Interviewer: How does a nanobody grip a helical surface where acidic and basic side chains sit among prolines and leucines? That is the problem posed by this site on a Cro/C1-type HTH DNA-binding domain-containing protein from Filimonas zeae.

The target sequence: MITEPPFSTAKKLIDSGHIQNIKDLLDTVPKTRLARAMKTAPERFNKLIENPPLFTFEDAYKIADLIGVDERTLVLIIHEEKVRQQQFKEKAQKTKTKK

The starting nanobody: QVQLVESGGGLVQAGGSLRLSCAASGFTLSTAATHWYRQAPGKEREWVAAIRREDGITHYADSVKGRFTISRDNAKNTVYLQMNSLKPEDTAVYYCNVIDYPGSDSDETYWGQGTQVTVSA

A model of the two together, with the target as the first chain:
Amino acid sequence: MITEPPFSTAKKLIDSGHIQNIKDLLDTVPKTRLARAMKTAPERFNKLIENPPLFTFEDAYKIADLIGVDERTLVLIIHEEKVRQQQFKEKAQKTKTKK
Amino acid sequence: QVQLVESGGGLVQAGGSLRLSCAASGFTLSTAATHWYRQAPGKEREWVAAIRREDGITHYADSVKGRFTISRDNAKNTVYLQMNSLKPEDTAVYYCNVIDYPGSDSDETYWGQGTQVTVSA
């Protein structure tokens, strides 16, 4: 567990329910700082962010351990990111078809 | 070049108010998440408040909730921290921190130099 900002900030915001998806997490913990702490190549981490189903349970457990939060909460945060991205795509399609 | 300048700190009596400013140049604040942190002498840097990019949703540490308000003025490219009902334990150097994530693959985090807030009993 990393006990200093921005990781300690992320813990507080996850525990309080203010971080509910990966987009919210990355508004607190810079992408490259998180990838570095996970010891994951930046290119691989970008792929995970762009396509959340590619996150493994091992990836989620690493992030949860780094932040010091429940592993199940981190899995849910990844799931909610998948949901967020799907809703965004559907909203963009509906706007595009409105004449 | 990116620059953040905090201002508005000072000496105030307990129960008083201050408004801190974080003015940005070299990028657009609405495209980045902004946080306020504070650090008292001999203590670790402590998170205070956040405002999200674009939608402007705000979050606060429990110790300041209901007393502090973070806001953003996009026309002035400035984030504010309105601090009311100040307490001696709010005494610290306050820092603006910006995380620029959208449209960037770089690790772009920026910190200002800080502004001192001193709350006398």
């Amino acid at each position: 567990m990393i006990t200093e900002p921005p990781f300690s900030t992320a813990k507080k915001l996850i525990d309080s329910g203010h971080i509910q998806n990966i987009k919210d997490l990355l508004d607190t913990v810079p992408k490259t700082r998180l990838a570095r702490a996970m010891k994951t190549a930046p290119e691989r981490f970008n792929k995970l962010i762009e396509n959340p189903p590619l996150f493994t349970f091992e990836d989620a457990y690493k992030i949860a351990d780094l932040i010091g939060v429940d592993e199940r909460t981190l899995v849910l945060i990844i799931h909610e990111e998948k949901v967020r991205q799907q809703q965004f795509k559907e909203k963009a399609q509906k706007t595009k078809t409105k004449k | 070049q990116v620059q953040l300048v905090e201002s508005g700190g000072g000496l105030v009596q307990a129960g008083g108010s201050l408004r801190l400013s974080c003015a940005a140049s070299g990028f657009t604040l609405s495209t980045a998440a902004t946080h306020w942190y504070r650090q008292a002498p001999g203590k670790e840097r402590e998170w205070v408040a956040a405002i999200r990019r674009e939608d402007g949703i705000t979050h606060y540490a429990d110790s300041v909730k209901g007393r502090f308000t973070i806001s953003r003025d996009n026309a002035k490219n400035t984030v504010y921290l309105q601090m009311n009902s100040l307490k001696p334990e709010d005494t610290a150097v306050y820092y603006c921190n910006v995380i620029d994530y959208p449209g960037s693959d770089s690790d772009e985090t920026y910190w200002g130099q800080g502004t001192q807030v001193t709350v006398s009993a």

Designer: It has to accommodate the charges while covering nonpolar surface. All structures and binding effects here are computed predictions, with none measured in a laboratory. Numbering runs sequentially along each chain, without an antibody scheme.

Interviewer: Each mutant is compared with the parent sequence, the best so far. Does A33R, in CDR1, enhance affinity?

Designer: No, predicted affinity is greatly diminished. The binder's Ala33 rests against the target's Asp27, and with arginine no reliable complex emerges. The charge looks suitable, but there may be too little room.

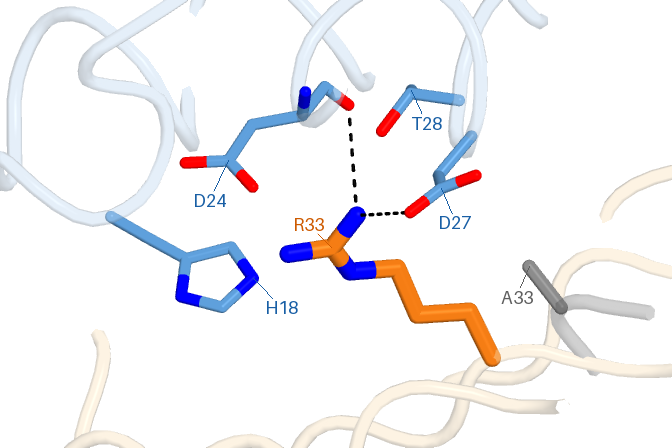
A33R near target Asp24, Asp27 and Thr28, with the old side chain gray, the new one orange and target residues blue. The close-ups each come from a single predicted structure, whose polar contacts are dashed; the text follows the consensus of the predictions, so the two can differ.

Interviewer: Do R52P and R53I, in CDR2, weaken or strengthen binding?

Designer: They sharply weaken predicted binding, leaving the pose uncertain. The binder's Arg52 and Arg53 form salt bridges with the target's Asp24 and Asp27, respectively. Neither replacement can, and proline may also distort the loop.

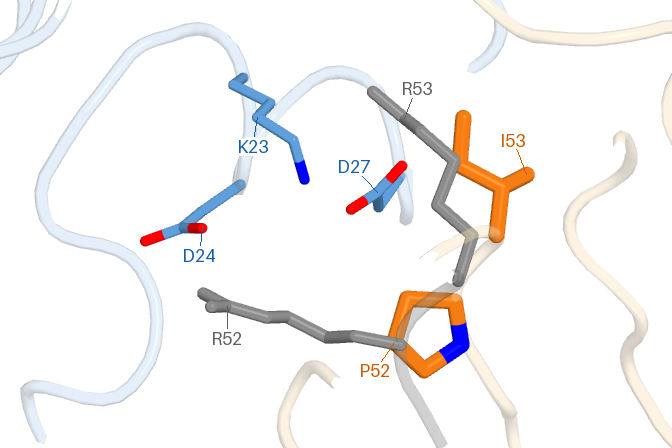
R52P and R53I beside target Lys23, Asp24 and Asp27.

Interviewer: Would G103S, S106A and T109Y, in CDR3, hurt the grip?

Designer: No, they are predicted to improve it, and this mutant becomes the parent sequence. The binder's Thr109 meets only Pro30 on the target, whereas tyrosine also reaches Pro6 and Arg33. Neither Ser103 nor Ala106 holds a lasting contact, so the ring is a plausible contributor, though it isn't isolated.

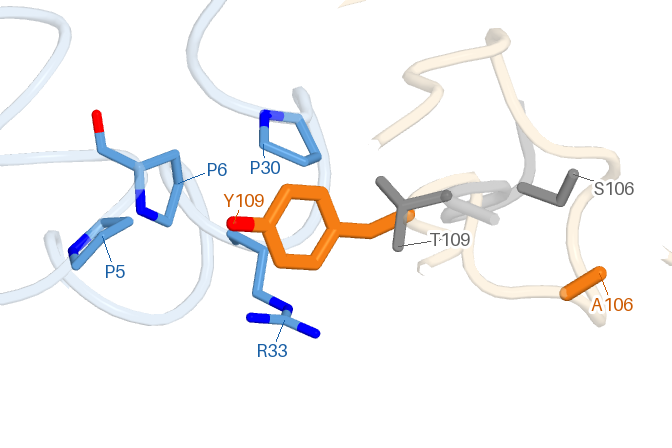
T109Y and S106A with target Pro5, Pro6, Pro30 and Arg33.

Interviewer: Say what R52Q, I99L and Y109I do to the interaction.

Designer: They loosen it greatly in the prediction, with no dependable pose. Glutamine gives up the salt bridge to target Asp24, leucine reshapes the CDR3 side chain lying against target Thr28 and Pro30, and isoleucine removes the ring. Any could be responsible.

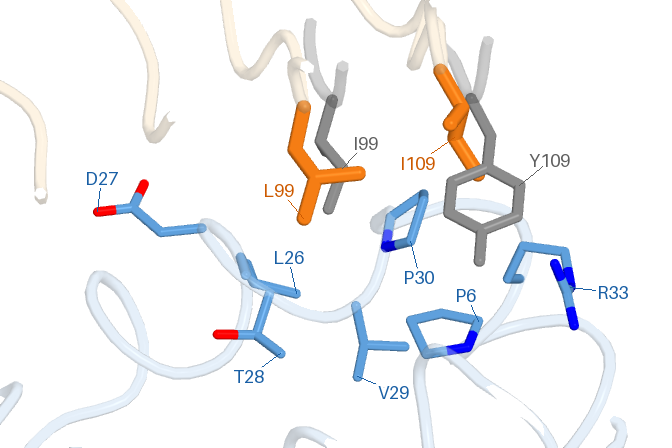
I99L and Y109I near target Pro6, Thr28, Pro30 and Arg33.

Interviewer: True or false: R52F would outperform the parent sequence.

Designer: True, by a wide predicted margin, and it is carried forward. The salt bridge to target Asp24 gives way to a ring lying against both Asp24 and Asp27. Covering that surface apparently outweighs pairing a charge.

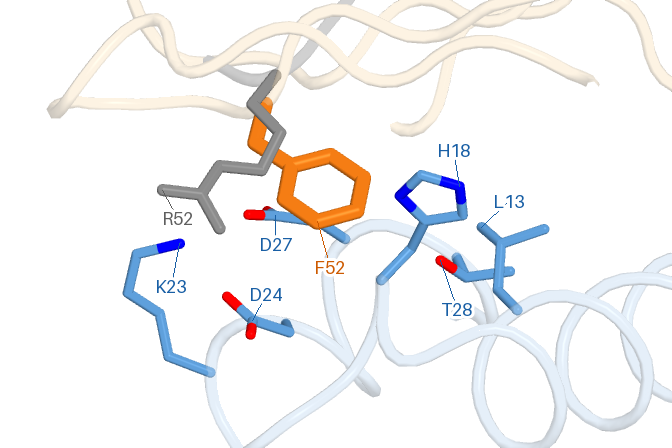
R52F among target Leu13, Lys23, Asp24 and Asp27.

Interviewer: Do F52L and I99V enhance affinity?

Designer: No, computed affinity falls steeply. Leucine keeps target Asp27 but loses Asp24, while valine retains Thr28 and Pro30 and adds Asp27. The binder's Arg53 also ends up near the target's similarly charged Lys23. Losing the ring may matter, but the mutations aren't separated.

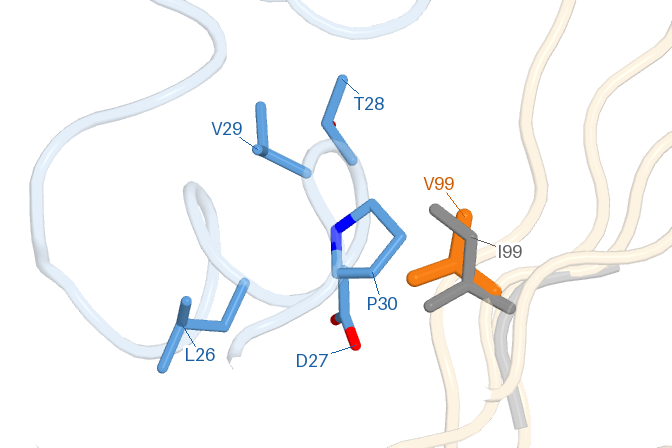
I99V beside target Asp27, Thr28 and Pro30.

Interviewer: Does F52K weaken or strengthen binding?

Designer: It weakens predicted binding greatly. Lysine only grazes the target's Asp24 and Asp27, and a new salt bridge from binder Glu54 to target Lys23 doesn't compensate. This again suggests that a broad face serves better here than positive charge.

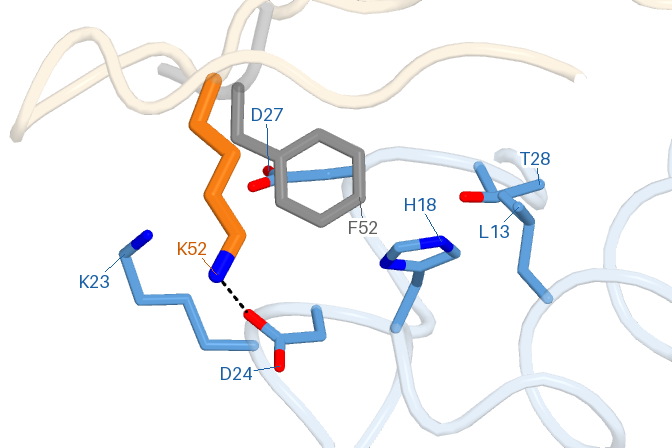
F52K near target Lys23, Asp24 and Asp27.

Interviewer: Would H59N and D107S hurt the grip?

Designer: Yes, badly, according to the prediction. In CDR2, His59 hydrogen-bonds to target His18, while asparagine touches Leu13 instead. In CDR3, Asp107 bonds to the side chain and backbone of target Thr32, while serine merely leans against Lys31. Polar anchors disappear from both loops.

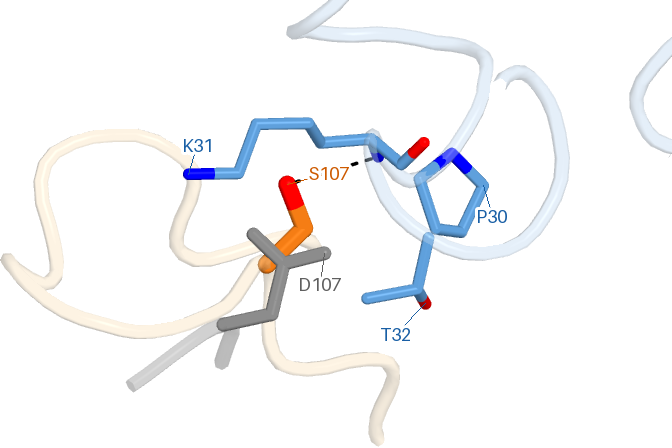
D107S with target Pro30, Lys31 and Thr32, the old binder laid onto the new pose.

Interviewer: Say what A33L, R53S and D55E do.

Designer: They loosen the modelled interaction drastically, and no trustworthy pose remains. Leucine adds bulk beside target Asp27, and serine removes the salt bridge to it. The binder's Asp55 has no lasting contact to lose, so I suspect the other two.

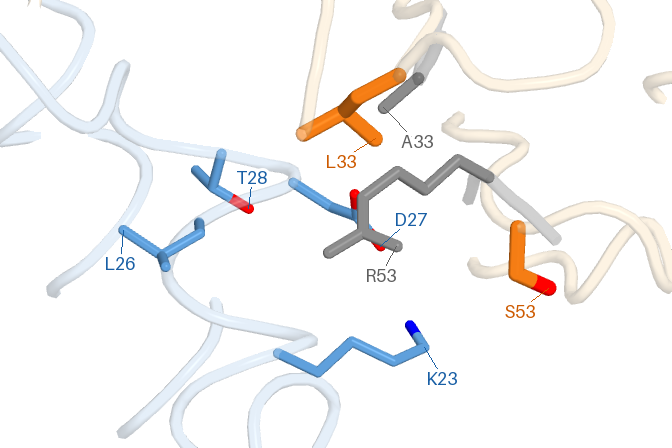
A33L and R53S near target Lys23, Asp27 and Thr28, the mutant laid onto the parent's pose.

Interviewer: True or false: T34M with I57S would outperform the parent sequence.

Designer: True, in the prediction, and both are kept. Neither position, in CDR1 and CDR2 respectively, holds the target before or after. Elsewhere, binder Arg53 gains a backbone hydrogen bond with target Asp27, and binder Ile99 and Tyr101 engage target Val29. The effect may be indirect, through loop positioning.

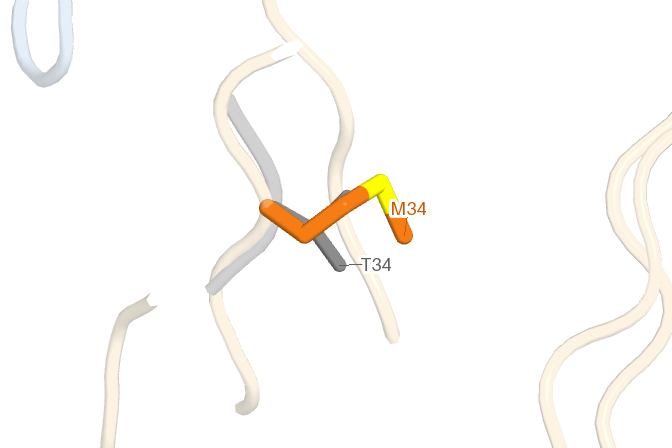
T34M, with no target residue close enough to draw.

Interviewer: Do R53K, I99P and Y101K enhance affinity?

Designer: No, predicted affinity is diminished. Lys53 keeps the backbone bond with target Asp27 but loses the salt bridge, and Pro99 lets go of target Val29. Tyr101, in CDR3, bonds to the target backbone at Leu26, Val29 and Lys31, whereas lysine finds no stable partner.

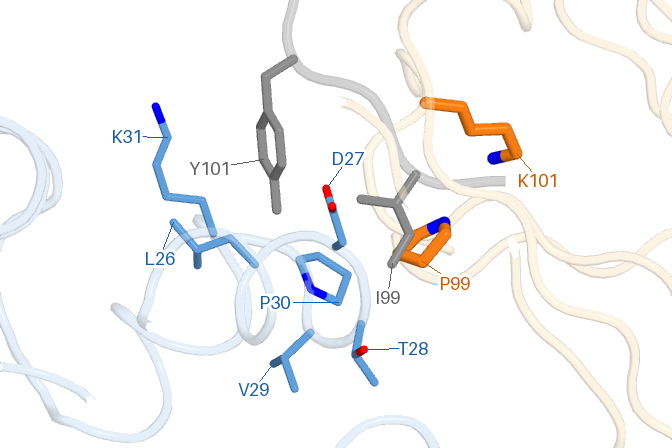
I99P and Y101K beside target Leu26, Val29, Pro30 and Lys31.

Interviewer: Does S104K, in CDR3, weaken or strengthen binding?

Designer: Neither; predicted binding is steady, and the parent sequence stays. Backbone bonds to target Lys31 and Asn46 persist, and lysine adds a salt bridge to Glu50. That pairing may barely repay the cost of shedding water and ordering a flexible side chain.

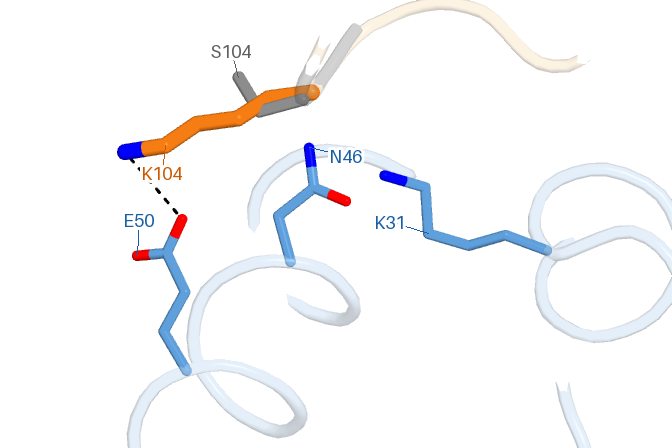
S104K with target Lys31, Asn46 and Glu50.

Interviewer: Would Y109F hurt the grip?

Designer: Yes, it is expected to weaken binding. Phenylalanine still covers target Pro6, Pro30 and Arg33, and adds Pro5. Elsewhere, binder Tyr101 loses its bond to target Leu26. The deleted hydroxyl has no evident bonding partner, so the local contacts don't explain the drop.

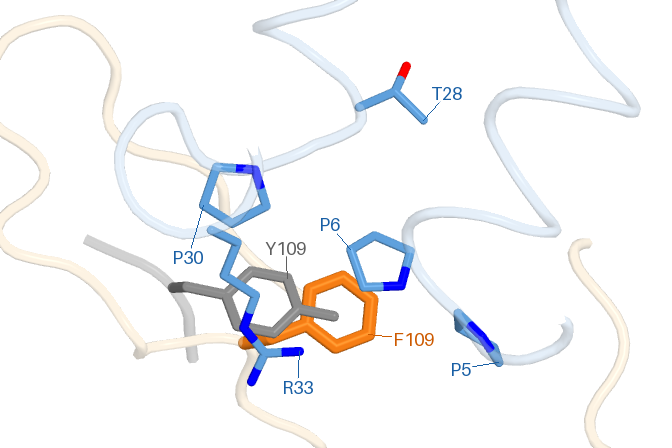
Y109F near target Pro5, Pro6, Pro30 and Arg33, the old binder laid onto the new pose.

Interviewer: Say what R53D, Y101D and D105N do.

Designer: They loosen the predicted interaction. Asp53 pairs with target Lys23 but brings its negative charge near Asp27, arginine's former partner. Asp101 loses the tyrosine's packing and bonds to the target backbone, while position 105 only brushes the target either way.

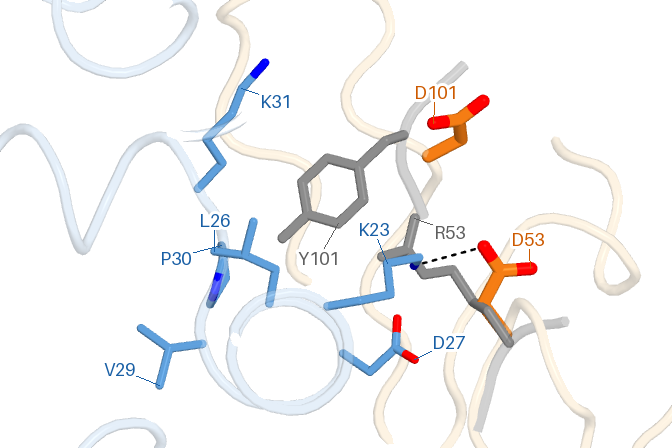
R53D and Y101D near target Lys23, Leu26, Asp27 and Lys31.

Interviewer: True or false: E54H, Y101R and D107Y would outperform the parent sequence.

Designer: False, they tie in the prediction, so nothing is kept. Arg101 and Tyr107 lose their predecessors' hold on the target. In CDR2, His54 trades glutamate's salt bridge to target Arg84 for hydrogen bonds with Asp24 and Asp27. That might offset the losses, but the contacts don't clearly explain a tie.

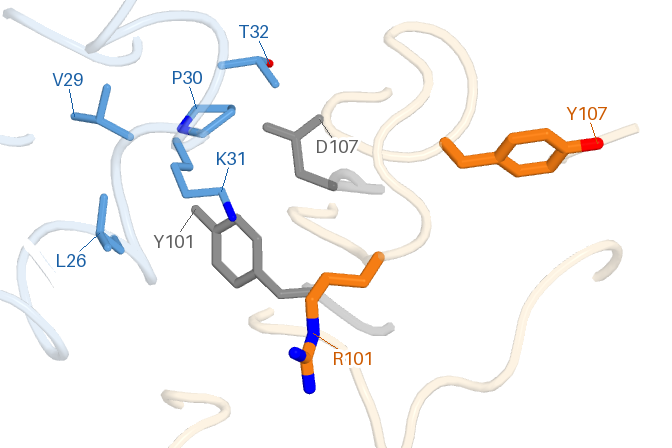
Y101R and D107Y beside target Leu26, Val29, Lys31 and Thr32.

Interviewer: Do R53P and S104D enhance affinity?

Designer: No, predicted affinity is much diminished. Proline still touches target Asp27 but has neither a charge nor a backbone NH, and the salt bridge and hydrogen bond vanish. Asp104 keeps its backbone bond to target Lys31 but loses Asn46.

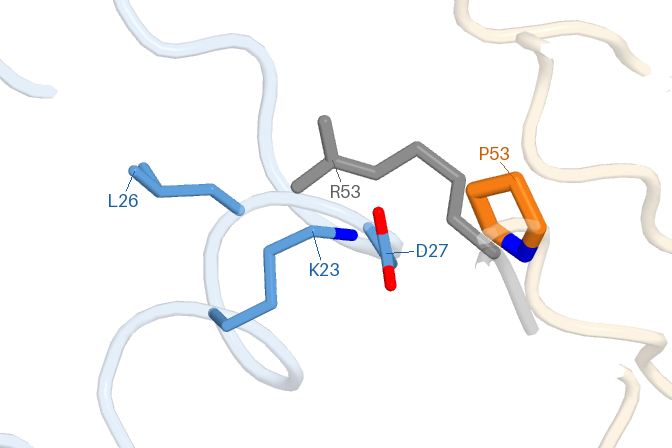
R53P beside target Lys23, Leu26 and Asp27.

Interviewer: Do H59Y, S103L and Y109N weaken or strengthen binding?

Designer: They weaken it severely in the model. Tyr59 stays against target His18 without histidine's hydrogen bond, and Leu103 loses serine's faint contact with target Lys31. Asn109 only skims the target's Pro6, Pro30 and Arg33, where the ring lies in the parent sequence.

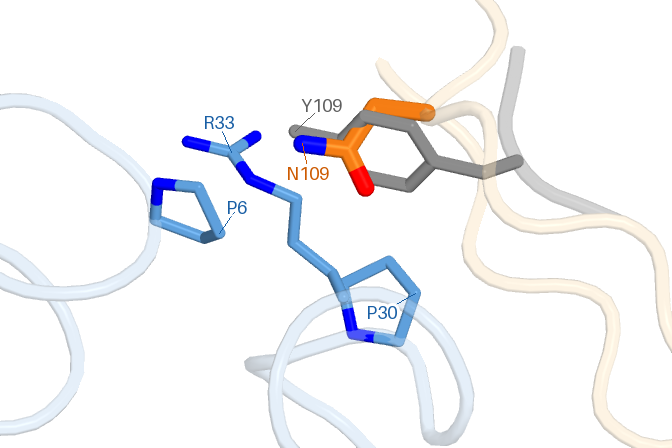
Y109N near target Pro6, Pro30 and Arg33.

Interviewer: Would A33Y, I99M and Y109L hurt the grip?

Designer: Yes, the predicted loss is large. Tyr33 adds contacts with target Leu26 and Thr28, and Leu109 keeps the ring's partners. However, Met99 loses target Val29, and binder Tyr101 loses its bonds to target Leu26 and Val29. The added bulk may displace existing contacts.

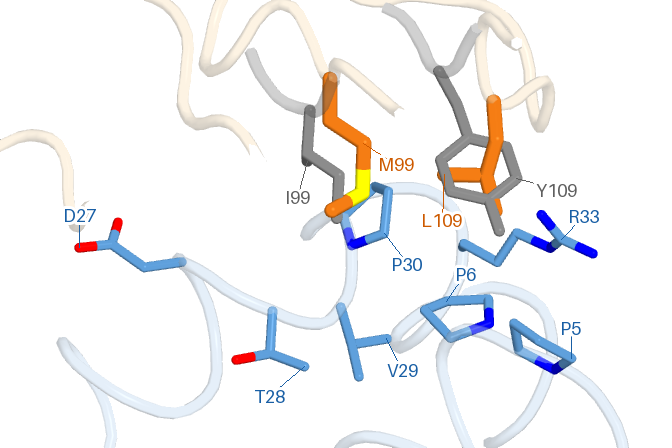
Y109L and I99M near target Pro6, Val29, Pro30 and Arg33, the old binder laid onto the new pose.

Interviewer: Say what Y109N does alone.

Designer: It loosens the predicted interaction. Asparagine fails to hold the target's Pro6, Pro30 or Arg33, and binder Ile99 and Tyr101 lose contacts with target Val29. The tyrosine seems both to cover its own patch and to steady its neighbours.

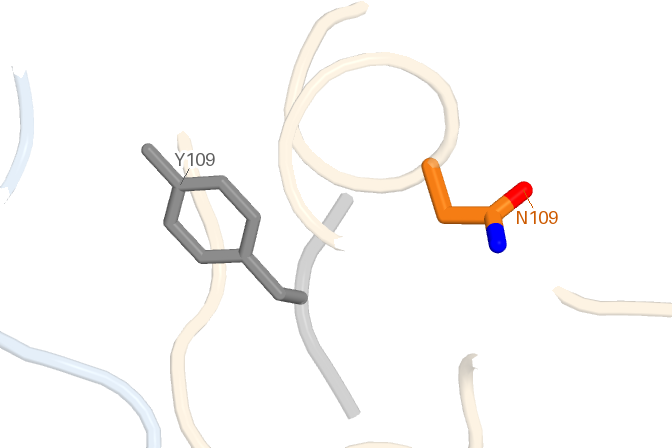
Y109N, the old binder laid onto the new pose, with no target residue close enough to draw.

Interviewer: Which design comes out best overall?

Designer: The one carrying T34M, R52F, I57S, G103S, S106A and T109Y. It is predicted to bind far better than the start, with a confidently modelled interface.

Its sequence: QVQLVESGGGLVQAGGSLRLSCAASGFTLSTAAMHWYRQAPGKEREWVAAIFREDGSTHYADSVKGRFTISRDNAKNTVYLQMNSLKPEDTAVYYCNVIDYPSSDADEYYWGQGTQVTVSA

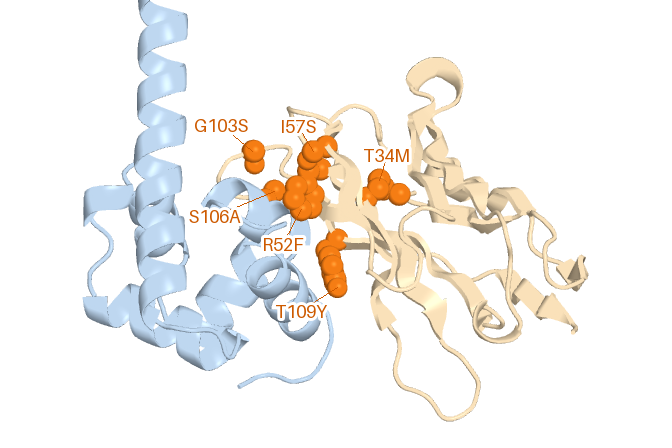
The whole final complex, target pale blue and binder pale orange, with side chains that differ from the start as orange spheres.

Interviewer: What does this target want from a binder?

Designer: The predictions favor phenylalanine at binder position 52, against target Leu13, Asp24 and Asp27, and tyrosine at 109, across Pro6, Pro30 and Arg33. Single mutations support both. They also favor a small residue at 33 and, from combined mutations only, Arg53 paired with target Asp27, His59 bonded to target His18, and Ile99 along target residues 28 to 30.

The binder's Tyr101 and Asp107 bond to the target backbone, though one mutant replaces both and still ties. Its His35 meets target Asp27 and Thr28, and framework Tyr37 and Trp47 cover target Thr9, all untested by mutation.

The predictions discourage bulk at 33, proline in place of the CDR2 arginine at 53, and a small polar residue at 109. They also caution against adding positive charge at 33 or 52 simply because the target's aspartates are nearby.